The target is a CoA-binding protein from Betaproteobacteria.

Target sequence: MNSTEIPRLLRECRTIAVVGLSPKPHRDSHAVAHYLQAHGYRIIPVNPNAREVLGETAYASLAEAARHATIDLVDVFRHSEEVPPVVDEAIAIGARAVWLQLGIEHEAAAARARAAGLQVVQDRCIKIEHAALAARGLL

Starting minibinder sequence: RLPGETDEQYRARQAMARILGELKRDQLERLRIAAEAGDEDDDDTPNPSPEAIERYAARMMAEFEASLQ

Every structure and every effect on binding described here is a computed prediction, not a measurement.

Round 1 makes the substitutions L23F/D44W. Leu23, in the binder's first helix, rests against target Ile128, while Asp44, in its loop, forms a salt bridge with target Arg27 and a hydrogen bond with Ser29. The modelled interface improves, and this design becomes the parent sequence. Phe23 now reaches target Leu102 as well as Ile128, and Trp44 lies against target Gly20, Asn47, Pro48 and Arg78. Burying more nonpolar surface probably helps, though neither substitution can be credited alone.

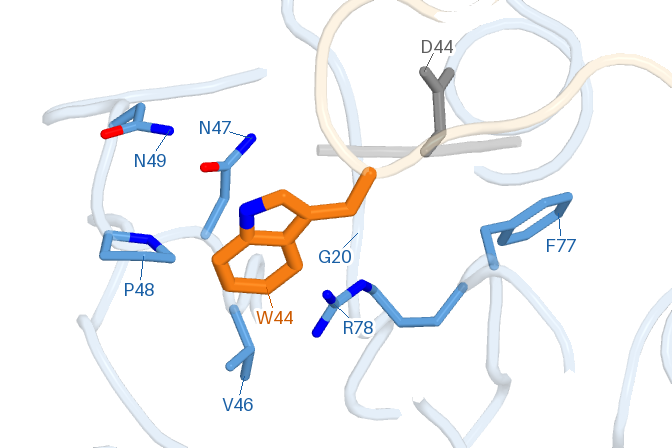
D44W near target Gly20, Asn47, Pro48 and Arg78, with the old side chain gray, the new one orange and target residues blue. Dashes in these pictures mark polar contacts in a single prediction; some don't hold up in repeat predictions, and the text doesn't count them.

Round 2 tries A52W/F64Q in the second helix, where Ala52 grazes target Leu102 and Phe64 leans on target Arg136. The calculation strongly disfavors the pair. Trp52 meets target Gly103, but Gln64 has no stable partner, and binder Ser67 loses its hydrogen bond to Arg136. The cost may come from uncovering that arginine or from accommodating a bulky tryptophan.

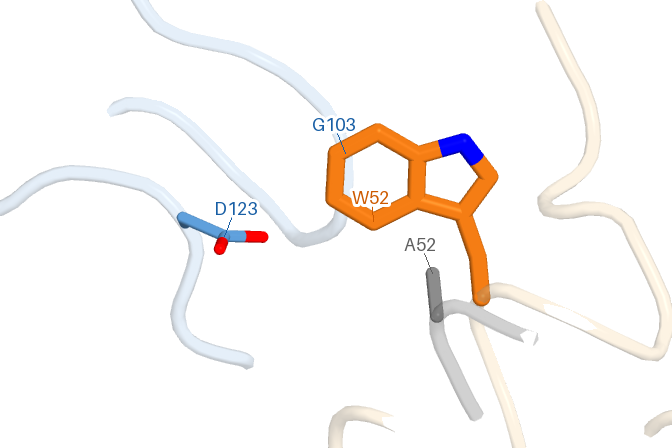
A52W beside target Gly103 and Asp123.

Round 3 introduces D39W/M60V. The binder's Asp39 forms salt bridges with target Lys24 and Arg27 and a hydrogen bond with His26, while its Met60 touches target Glu129. The predicted effect is negative. Trp39 only lies against Arg27, and Val60 shifts to target Ile128. A likely cause is the removal of a carboxylate that complements a positively charged target loop.

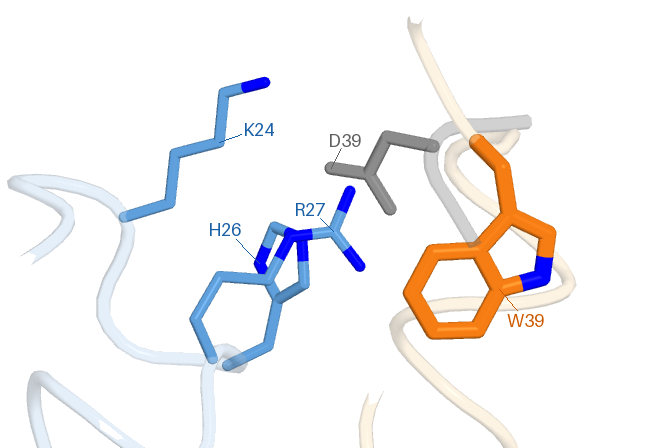
D39W with target Lys24, His26 and Arg27.

In round 4, E40D/L68V shortens two binder side chains that only brush target Arg27 and Arg136, respectively. The prediction is essentially unchanged, so the parent sequence stays. Asp40 makes no lasting contact and Val68 remains marginal, suggesting that little depends on either.

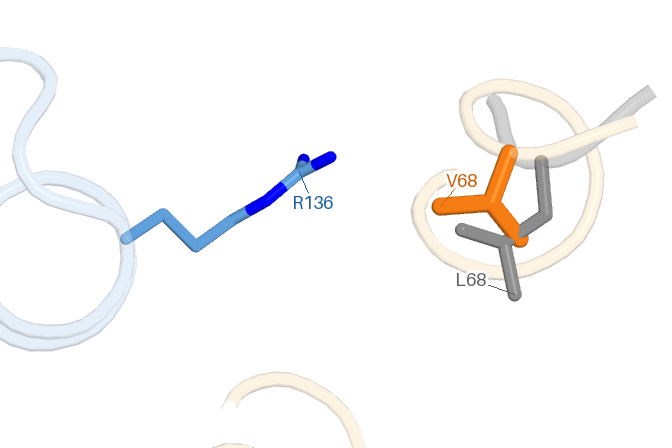
L68V near target Arg136.

Round 5 tests A12L/M61W. Ala12, in the first helix, just reaches target Arg136, and Met61, in the second, has no consistent contact. The pair is favored by the calculation and joins the parent sequence. Leu12 settles against Arg136, which loses its contacts with binder Phe64 and Ser67, while Trp61 stays off the target. Leucine covering the arginine's hydrocarbon stem is a plausible explanation, but an indirect effect of Trp61 cannot be excluded.

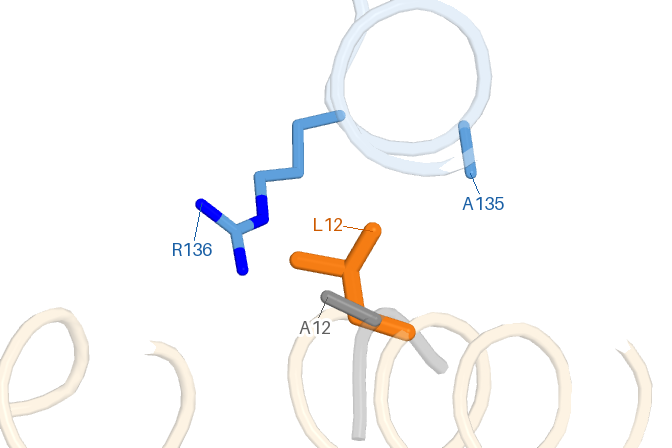
A12L beside target Ala135 and Arg136.

Round 6 applies A37Q/N47Q. The binder's Ala37 skims target His26, and its loop residue Asn47 touches target Arg27 and hydrogen-bonds to the backbone of Asp28. The predicted effect is neutral, and neither substitution is kept. Gln37 stays peripheral, while Gln47 preserves the hydrogen bond, presumably because the longer amide can do the same job.

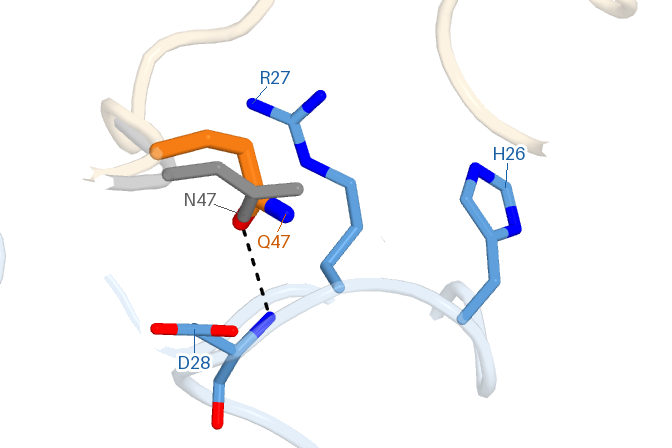
N47Q with target His26, Arg27 and Asp28.

Round 7 combines N47Q/M60V, revisiting the binder's amide beside target Arg27 and Asp28 and its methionine on target Glu129. The modelled interface holds level. Gln47 again keeps the backbone bond, and Val60 trades Glu129 for target Ile128. Since valine is tolerated here, D39W becomes the likelier cause of the loss in round 3.

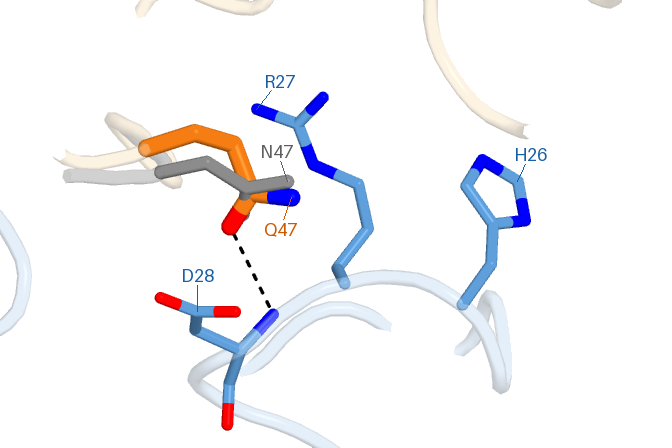
N47Q against the target segment from His26 to Asp28.

Round 8 places I53P/Y56R in the second helix. Ile53 hardly meets target Leu102, whereas Tyr56 nestles among target Leu102, Arg124, Cys125 and Ile128, hydrogen-bonding to Glu129 and the Cys125 backbone. The modelled interface deteriorates sharply. Arg56 retains only Leu102, and Pro53 has no steady partner. Losing the tyrosine's interactions probably hurts, and proline may compound this by distorting the helix.

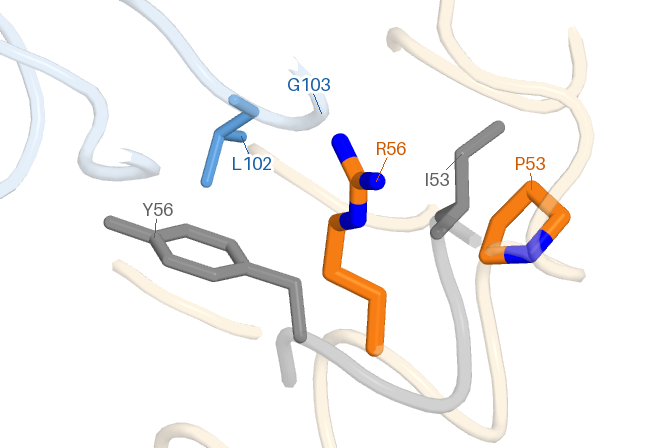
I53P/Y56R near target Leu102 and Gly103, with the old binder laid onto the new pose.

Round 9 alters the binder loop with D43P/N47Q. Asp43 lightly touches target Arg78 and His79, and binder Asn47 bonds to the backbone of target Asp28. The calculation shows no clear preference. Pro43 brushes His79 and Gln47 maintains its bond, so this loop site seems able to accept proline.

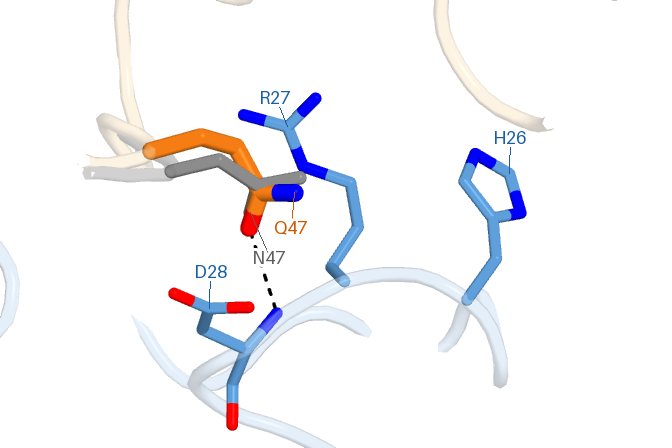
N47Q alongside target His26, Arg27 and Asp28.

Round 10 brings A37Q/T45D. Ala37 sits at the edge of target His26, while Thr45, in the binder loop, contacts target Gly20 and Ser22 and hydrogen-bonds with Ser29, Arg27 and the Gly20 backbone. Predicted binding stays about the same. Gln37 adds little, and Asp45 keeps the Ser29 and Arg27 bonds while gaining a salt bridge to Arg27. That gain may be offset by giving up Gly20 and Ser22.

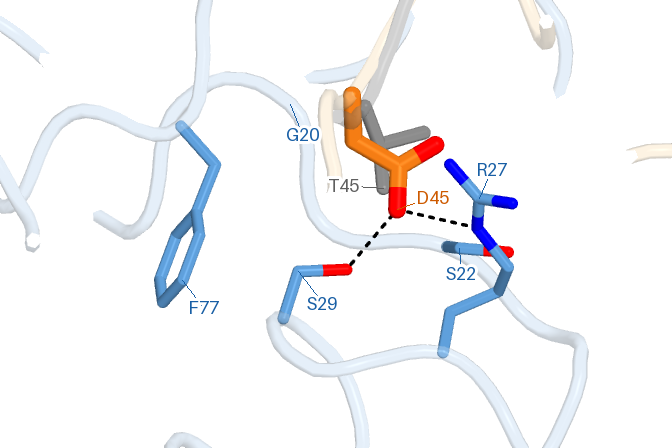
T45D among target Gly20, Ser22, Arg27 and Ser29.

Round 11, A17R/T45D, replaces the same threonine along with first-helix Ala17, which has no regular target contact. Again the predicted effect is neutral. Arg17 finds no partner and Asp45 repeats its bridge to target Arg27, supporting the idea of an even exchange of polar contacts.

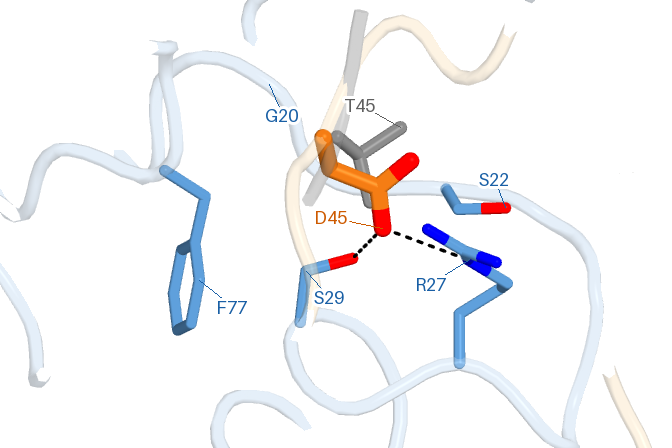
T45D with target Arg27, Ser29 and Phe77.

Round 12 makes D43G/W44L in the binder loop. Asp43 is only loosely engaged, but Trp44 covers target Gly20, Asn47, Pro48 and Arg78. The modelled interface is neither better nor worse. Gly43 makes no stable contact, Leu44 rests on target Gly20 and Ser22, and binder Asp42 gains a salt bridge to target Arg27. The loop may compensate by rearranging.

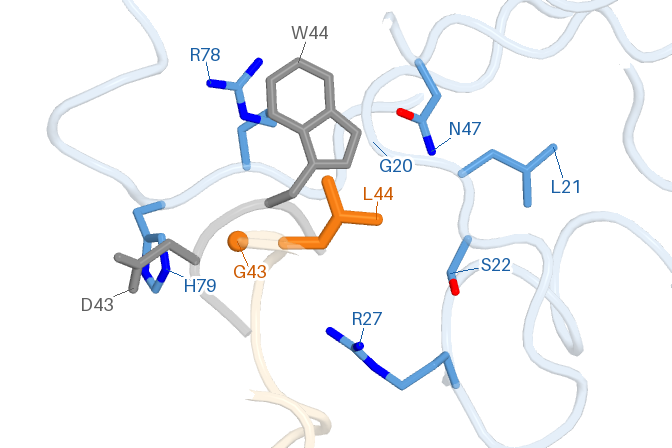
D43G/W44L near target Gly20, Ser22, Asn47 and Arg78.

Round 13 uses R25E/W44L, changing that tryptophan together with first-helix Arg25, which does not steadily engage the target. The calculation is indifferent, and the parent sequence is retained. Glu25 stays clear, and Leu44 touches only target Arg78. The contacts do not explain why so little is lost, but tryptophan appears dispensable here.

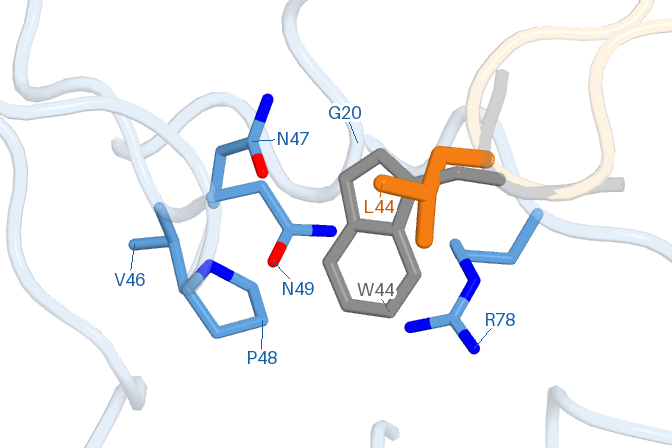
W44L with target Gly20, Asn47, Pro48 and Arg78.

Round 14 examines Y56G/R59M. The binder's Tyr56 occupies the site around target Cys125, and its Arg59 holds target Asp123 through a salt bridge and a hydrogen bond to the backbone. The pair is disfavored by the calculation. Gly56 scarcely reaches target Leu102, and Met59 merely grazes target Arg124. Other binder residues gain contacts with Cys125 and Ile128, apparently without making up for the missing ring and charge pair.

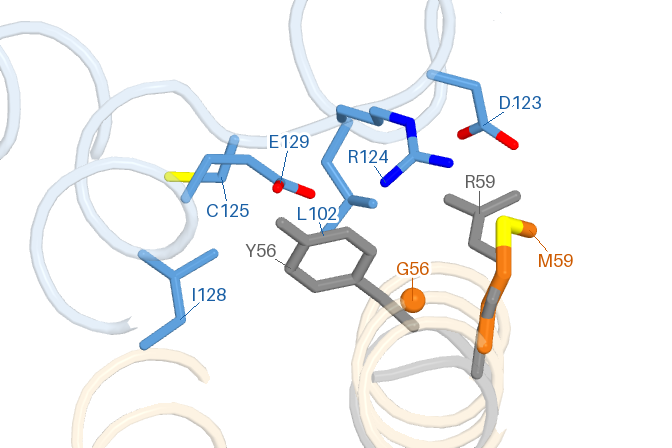
Y56G/R59M with target Leu102, Asp123, Arg124, Cys125 and Glu129.

Round 15 turns to P46G/Y56I. Pro46, in the binder loop, lies against target Phe77, Arg78 and His79, while Tyr56 spans from target Leu102 to Glu129. The predicted effect is negative. Gly46 loses its hold, and Ile56 keeps only Leu102. Isoleucine lacks tyrosine's reach and hydroxyl, a probable cost, and glycine may also loosen the loop.

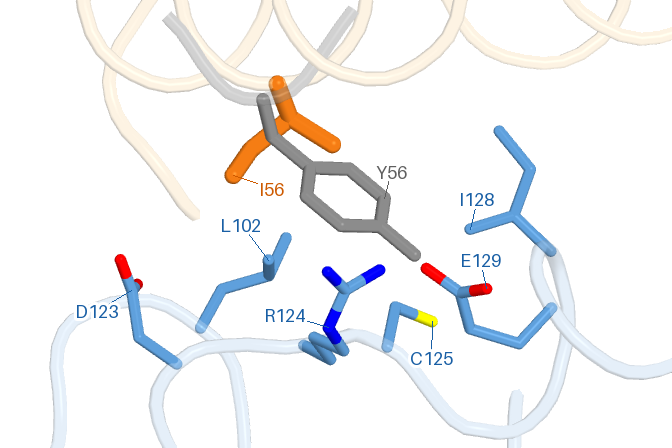
Y56I with target Leu102, Cys125, Ile128 and Glu129.

Round 16 makes R30K/Y56L. Arg30, in the first helix, touches target His26 and Ala31 and forms a salt bridge with Asp28, while Tyr56 bonds to target Cys125 and Glu129. The modelled interface deteriorates. Lys30 keeps His26 and Ala31 but loses the bridge, and Leu56 contacts only target Leu102. Either loss could matter, although the pattern suggests that a merely hydrophobic side chain cannot stand in for Tyr56.

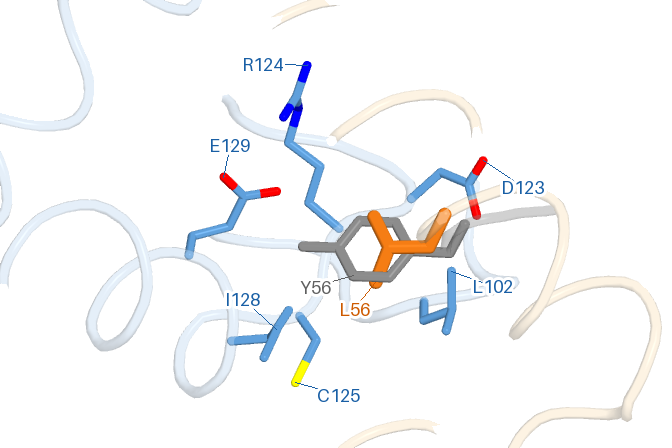
Y56L with target Leu102, Arg124, Cys125 and Ile128.

The best design is the parent sequence from round 5, carrying A12L/L23F/D44W/M61W. The calculation strongly favors it over the start and predicts its interface with confidence.

Final sequence: RLPGETDEQYRLRQAMARILGEFKRDQLERLRIAAEAGDEDDDWTPNPSPEAIERYAARMWAEFEASLQ

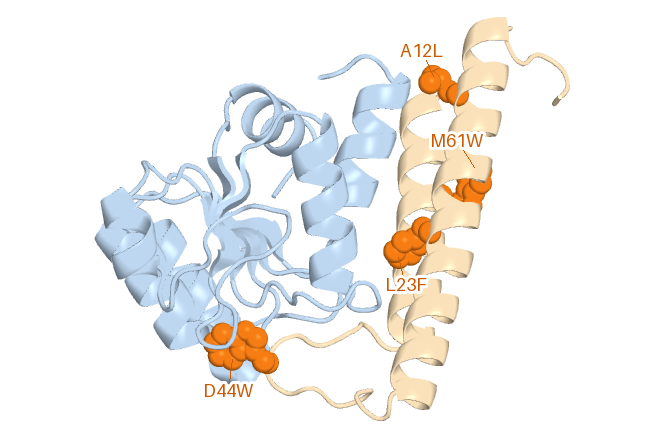
The final complex, with the target pale blue, the binder pale orange and side chains that differ from the start as orange spheres.

Against this target, the predictions favor a binder with tyrosine at position 56, its ring against target Leu102 and Ile128 and its hydroxyl bonding to Cys125 and Glu129. Every design lacking it fares worse, though each also carries another substitution. Nonpolar side chains appear to suit the first helix, with Phe23 on the same hydrophobic patch and Leu12 on target Arg136. The favored designs also match charges: binder Asp39 faces target Lys24 and Arg27, and binder Arg30 and Arg59 face target Asp28 and Asp123, respectively.

In the binder loop, the predictions accept tryptophan or leucine at 44, threonine or aspartate at 45, and either amide at 47, with Pro46 resting on target Phe77. They argue against stripping out the tyrosine or the charge pairs and, less certainly, against proline at helix position 53, bulk at 52 or a polar replacement for Phe64.